# Mutating a minibinder against a YbhB/YbcL family protein

The target is the YbhB/YbcL family Raf kinase inhibitor-like protein from Enterobacteriaceae.

Target sequence: MKTPLIGLSALLLSSCFTAQAEGLFILQSPAFTDNAMLDKQYAGNAKDNPNCTGKNLSPPVVWSNPPTNTQSFALLVHDPEGGKGLGVTHLVAYNIPASATGFTANELRDGKGFTGGKNTPGSPAWHGPCPPPGSGAHHYTWTLIATDLRADALPAGLTREELLGKLKGHALAAAGLISRFGQ

Starting binder sequence: QSQMERFKKLAEKYVPREKLQEALSDLFTVFAKNPSKEEARRKVREKAKKYGIKDPDALFDLFIEFFGI

Every structure and effect described here is a computed prediction, with nothing measured in the lab.

## F28W and T29Q

Together, F28W and T29Q are predicted to boost binding. On the binder's second helix, W28 covers target P30 and V62 as the phenylalanine did, and its larger ring may bury more of this nonpolar patch. Binder position 29 only grazes target Q28 either way, while binder F31 eases away from target P30. This mutant becomes the parent, the design on which further mutations are made.

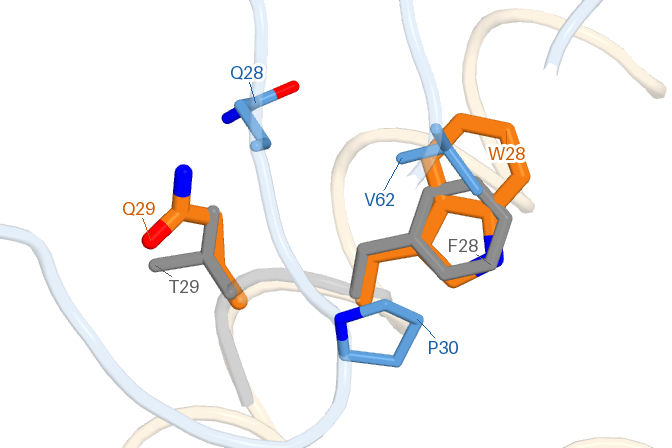
F28W and T29Q beside target Q28, P30 and V62, with old side chains gray, new ones orange and target residues blue. The close-ups each come from a single predicted structure, whose polar contacts are dashed; only those that persist from model to model count as bonds in the text.

## Q3A and A32L

Predicted affinity is far lower with Q3A and A32L, and the mutant cannot be placed reliably on the target. In the parent, first-helix Q3 lies against target T104 and E107, while second-helix A32 forms backbone hydrogen bonds with target P30 and T33. Leucine may be too bulky for such a close approach, though shortening Q3 could also matter.

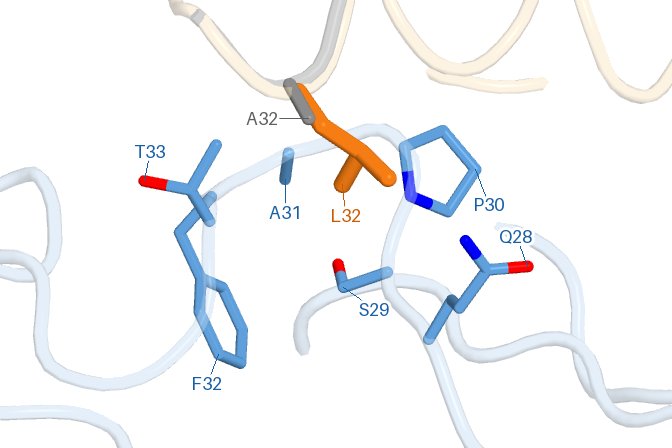
A32L, overlaid on the parent's pose, near target P30, F32 and T33.

## M4S and F31L

The pair M4S and F31L is expected to hurt badly, leaving the binding mode uncertain. The parent's M4, in the first helix, rests on target G102, F103 and T104, whereas its F31 only brushes target P30. Trading methionine's long nonpolar chain for a small hydroxyl group is the likelier cause.

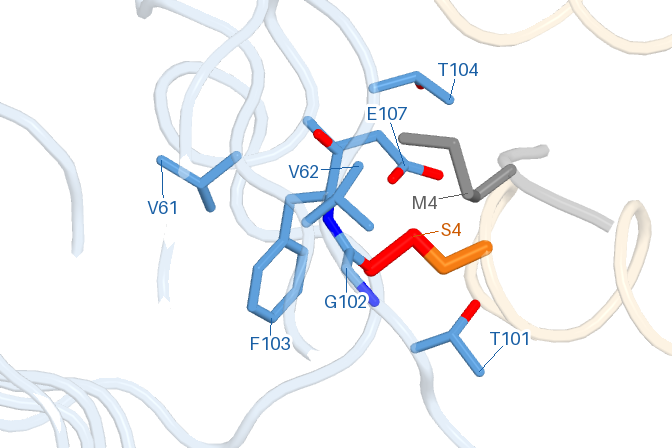
M4S with target V62, G102, F103 and T104.

## F67Y and G68Y

F67Y with G68Y is predicted to diminish binding sharply, and no dependable complex emerges. The parent's F67, in the fourth helix, sits among target P30, P60 and T104, and its loop residue G68 skims target Q41, Y42 and A105. A hydroxyl may suit the first site poorly, and a ring may crowd the second.

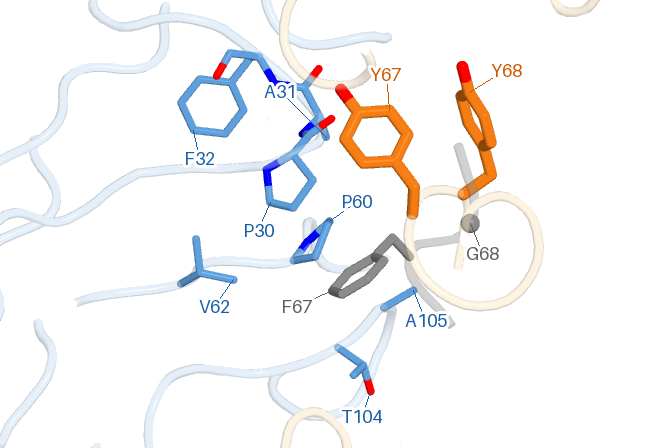
F67Y and G68Y, superimposed on the parent's pose, near target P30, P60, T104 and A105.

## E5K and F67Y

With E5K and F67Y, predicted affinity is lower. Binder position 5 stays at the fringe, near target S99. Binder Y67 still meets target P30 and P60 but loses T104, suggesting that the hydroxyl shifts the ring. The steeper fall in the previous mutant then probably owes something to G68Y.

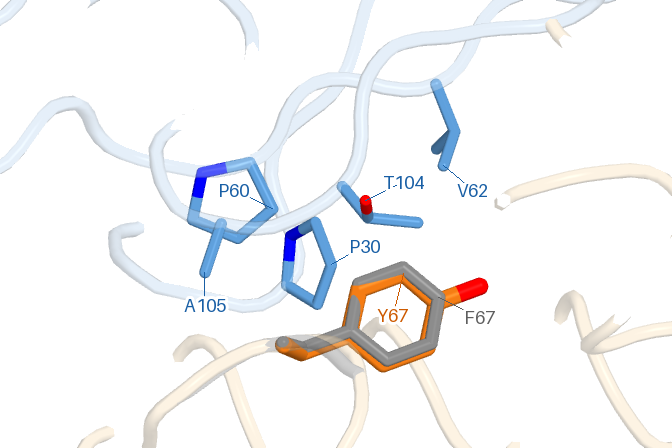
F67Y among target P30, P60 and T104.

## Q3N and S25Q

Q3N and S25Q are expected to help. The shorter amide of binder N3 keeps its contacts with target T104 and E107. On the second helix, S25 had no lasting contact, but the longer Q25 reaches target S64 with a hydrogen bond. Either mutation could supply the gain, and both pass into the new parent.

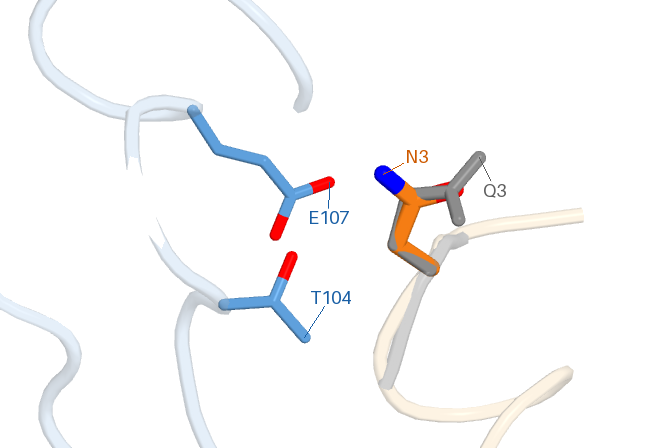
Q3N next to target T104 and E107.

## M4Y and F66L

A large drop in predicted affinity follows M4Y and F66L, with no trustworthy placement of the binder. The parent's flexible M4 fits against target V62 and G102 to T104, where a rigid ring may not. Its fourth-helix F66 leans on target T104 and forms a backbone hydrogen bond with target A105, an arrangement leucine may support less well.

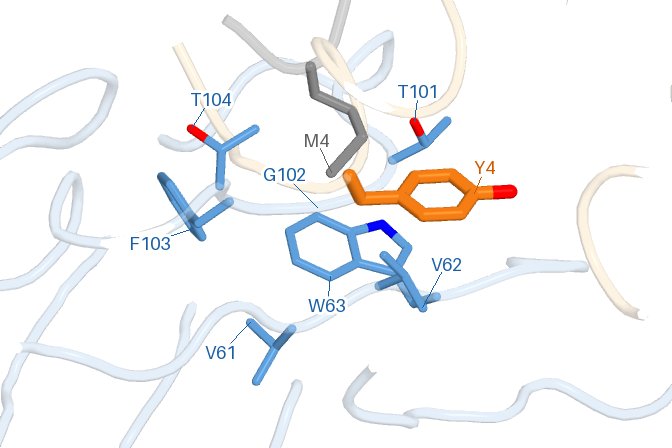
M4Y, overlaid on the parent's pose, near target V62, G102, F103 and T104.

## K33Y and F67R

Combining K33Y with F67R is expected to hurt severely, and the modelled complex is unreliable. Binder K33 has only a glancing contact with target T33. F67R is the stronger suspect, since it puts a charge where a nonpolar ring lay between target P30 and P60.

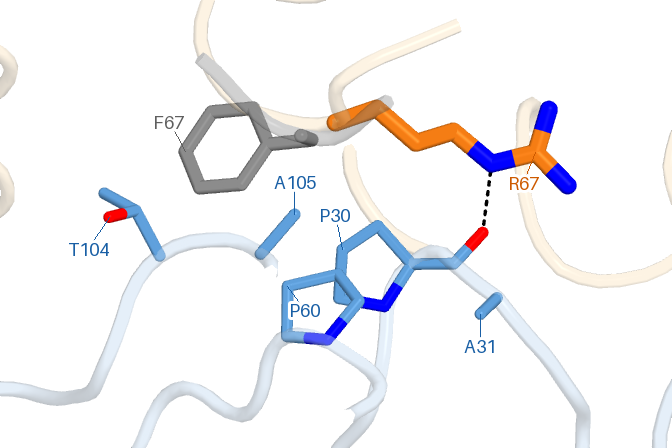
F67R with target P30, P60 and T104.

## Q25M and F66Y

Predicted affinity is about the same with Q25M and F66Y. Binder Y66 preserves both the contact with target T104 and the backbone bond to A105. Binder M25 gives up the hydrogen bond to target S64 and merely grazes target Q28, so that bond appears dispensable, unless the tyrosine compensates. The parent is retained.

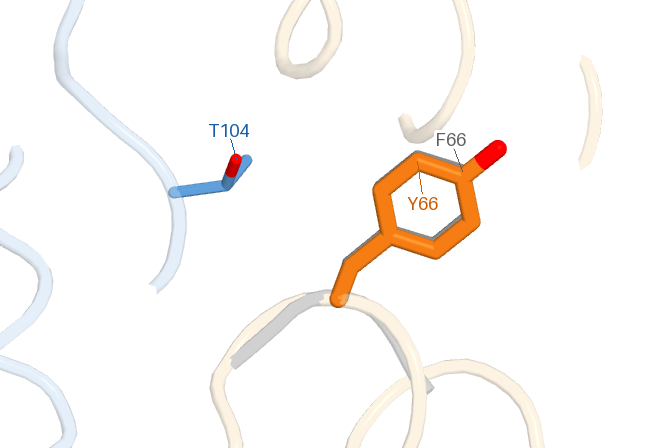
F66Y beside target T104.

## Q21Y and F66M

Q21Y and F66M are predicted to diminish binding greatly. On the binder's second helix, Y21 settles against target S64, which Q21 hardly reached, and binder Q25 loses its bond there. Binder M66 makes little contact with target T104 or A105 and lacks the backbone bond, and binder M4 also leaves T104. This loosening seems to outweigh a new hydrogen bond from binder N3 to target E107.

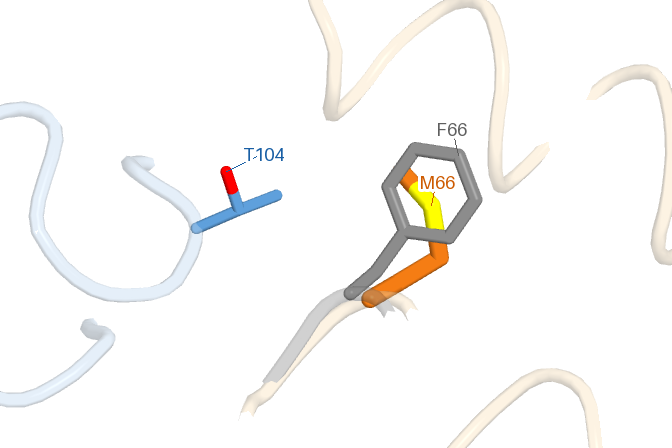
F66M beside target T104.

## W28Y and I69L

Predicted affinity is higher with W28Y and I69L. Binder Y28 keeps an aromatic face on target P30 and V62, and L69, at the binder's C-terminus, lies on target P30 and A31 as isoleucine did. The partners are unchanged, so the contacts do not explain the gain. This mutant takes over as parent.

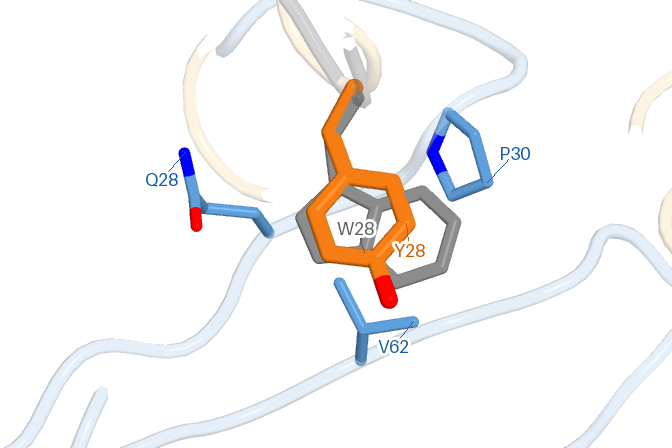
W28Y with target Q28, P30 and V62.

## M4F and Y28D

M4F plus Y28D is expected to hurt substantially, and the binder's position becomes uncertain. Phenylalanine again brings a rigid ring to the methionine site near target G102 and F103. Aspartate replaces the ring covering target P30 and V62 with a short, charged group that is costly to bury. Either could be responsible.

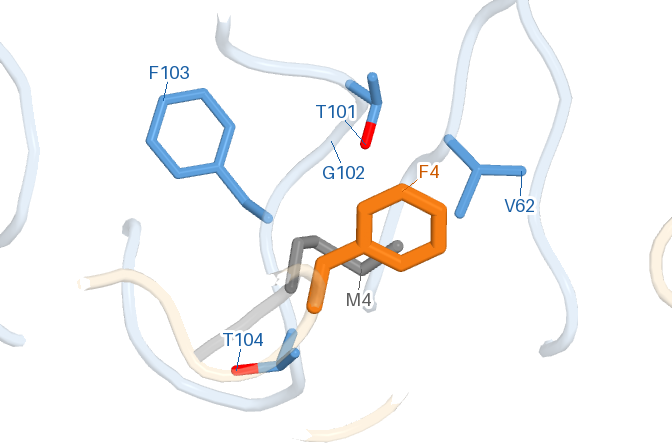
M4F, superimposed on the parent's pose, near target V62, G102, F103 and T104.

## F67T and L69M

With F67T and L69M, predicted affinity falls steeply and no convincing complex forms. The parent's F67 spans target P30, P60, V62 and T104, probably too wide a surface for threonine. Methionine in place of binder L69, beside target P30 and A31, is chemically the milder change.

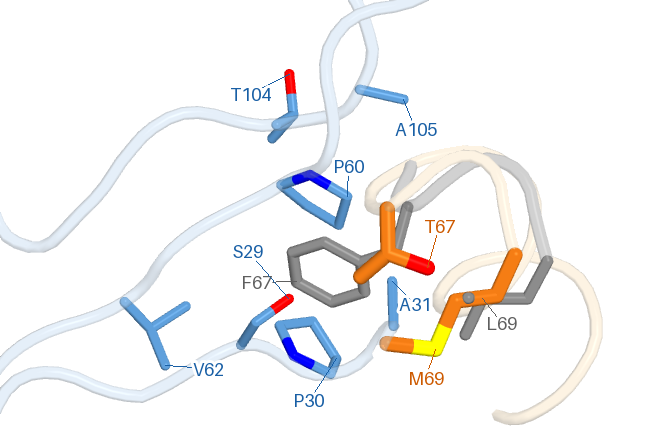
F67T and L69M, overlaid on the parent's pose, near target P30, A31, P60, V62 and T104.

## Y28Q and F67V

Y28Q and F67V are predicted to diminish binding drastically, leaving no reliable binding mode. Both remove binder rings that rest on target P30 and V62. Valine is nonpolar but short, and glutamine is polar, so the shared patch probably loses much of its cover.

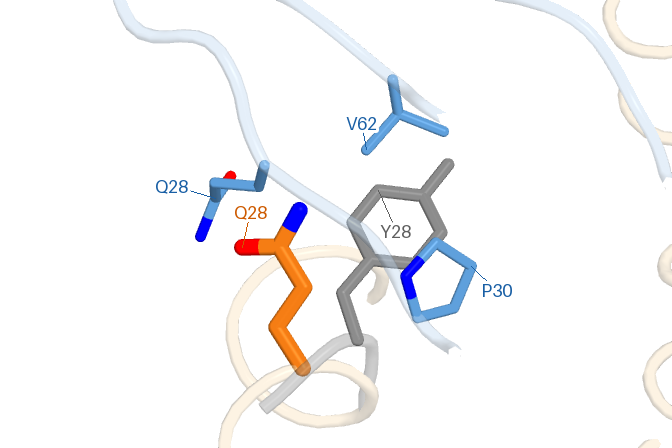
Y28Q, superimposed on the parent's pose, near target Q28, P30 and V62.

## F31K and K33R

F31K and K33R leave predicted affinity essentially unchanged. Before and after, these binder positions only skim target P30 and T33, respectively, which may be why charges are tolerated. Elsewhere, binder Y28 and A32 lose side-chain contact with target P30, and A32 loses its bond to target T33. New contacts from binder F63 to target P30 and binder Q29 to target Q28 may compensate. The parent stays.

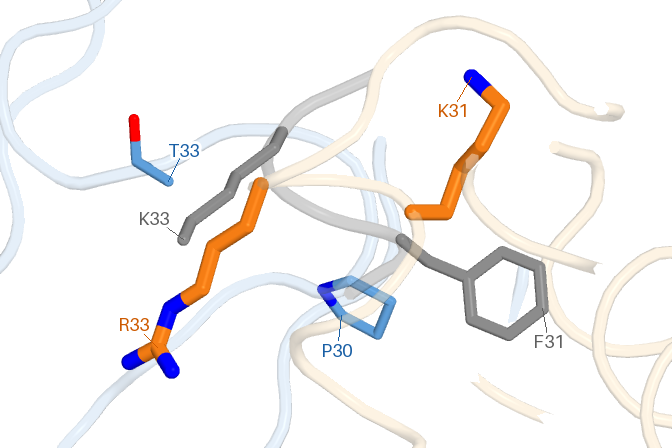
F31K and K33R near target P30 and T33.

## F31L and A32G

The F31L and A32G mutant is expected to bind less well. Binder L31 remains marginal at target P30. Binder G32 keeps the backbone bonds to target P30 and T33 but loses alanine's snug contact with target P30, F32 and T33. As position 31 tolerated lysine, the missing methyl group, or glycine's weaker helix preference, is the more plausible cause.

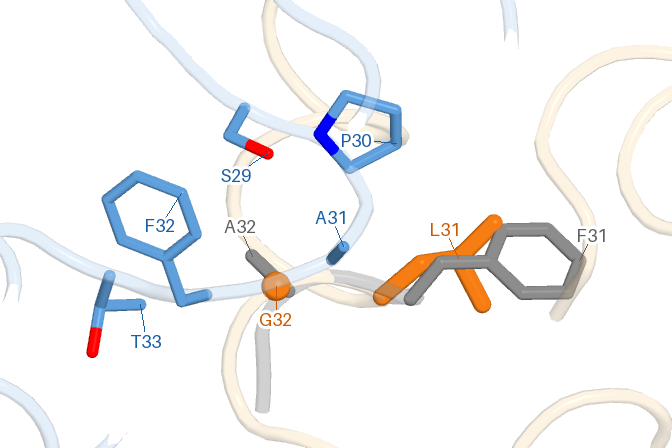
F31L and A32G beside target P30, F32 and T33.

## N34V and F66Y

N34V with F66Y is expected to make little difference. Binder Y66 again reproduces phenylalanine's contacts with target T104 and A105. In the loop after the binder's second helix, valine cannot make the hydrogen bond that N34 gave to the backbone of target A31, and binder A32 loses its bond to target T33. Neither bond seems essential, and the parent is kept.

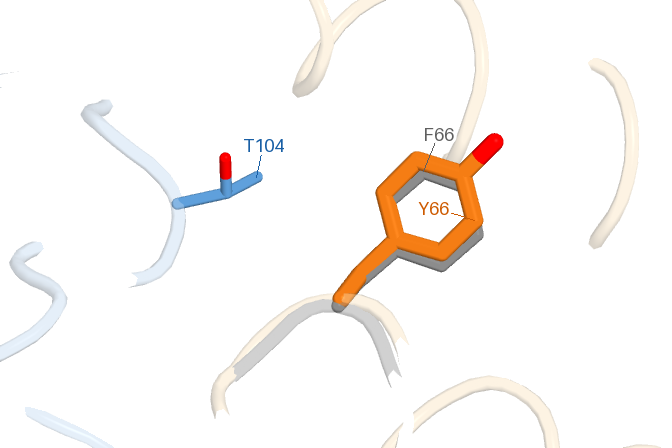
F66Y next to target T104.

## K8N and K33R

Predicted affinity holds roughly steady with K8N and K33R. On the binder's first helix, N8 hydrogen-bonds to target T101 as lysine did, suggesting that the charge is unnecessary. Binder R33 stays peripheral to target T33. Binder N3 loses contact with target E107, and binder N34 its bond to target A31, at no evident cost. The parent stands.

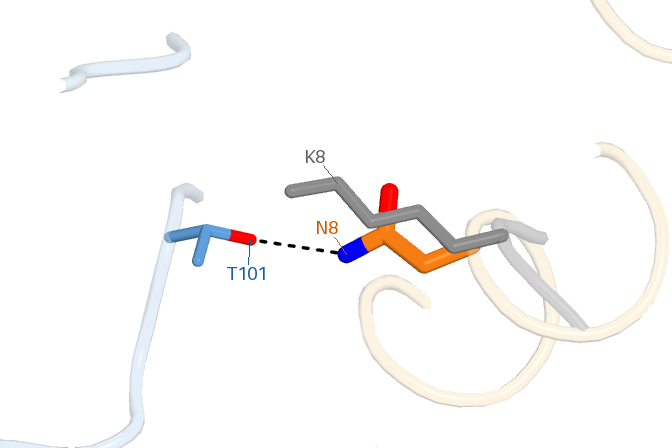
K8N beside target T101.

## The best design

The best design is the parent made by W28Y and I69L, which differs from the start by Q3N, S25Q, F28Y, T29Q and I69L. Its predicted affinity is far higher than the starting binder's, and its interface is modelled with confidence.

Final binder sequence: QSNMERFKKLAEKYVPREKLQEALQDLYQVFAKNPSKEEARRKVREKAKKYGIKDPDALFDLFIEFFGL

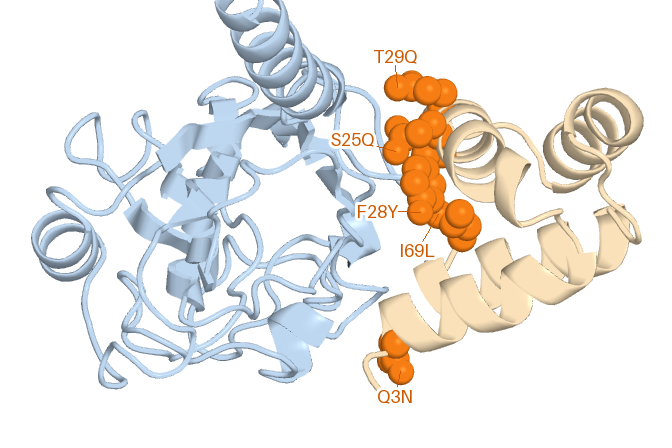
The whole final complex, with the target pale blue, the binder pale orange and side chains that differ from the start as orange spheres.

## What this target wants from a binder

The predictions favor nonpolar cover over target P30, P60 and V62. That means an aromatic ring at binder position 28, tyrosine in the best design, and phenylalanine at 67, with leucine at 69 lying on target P30 and A31. Along target G102 to A105, they favor methionine at binder position 4 and phenylalanine or tyrosine at 66. Alanine suits binder position 32, where the two backbones meet.

Polar side chains fit around this core. In the final model, binder N3 hydrogen-bonds to target T104, K8 to target T101 and N34 to the backbone of target A31. Binder positions 8, 25, 31, 33 and 34 each accept a substitution with little predicted effect.

The predictions argue against replacing binder M4 or F67, removing the ring at 28 or 66, putting leucine or glycine at 32, and adding bulk at 68. Because every mutant carries a pair of mutations, these position-by-position preferences remain inferences.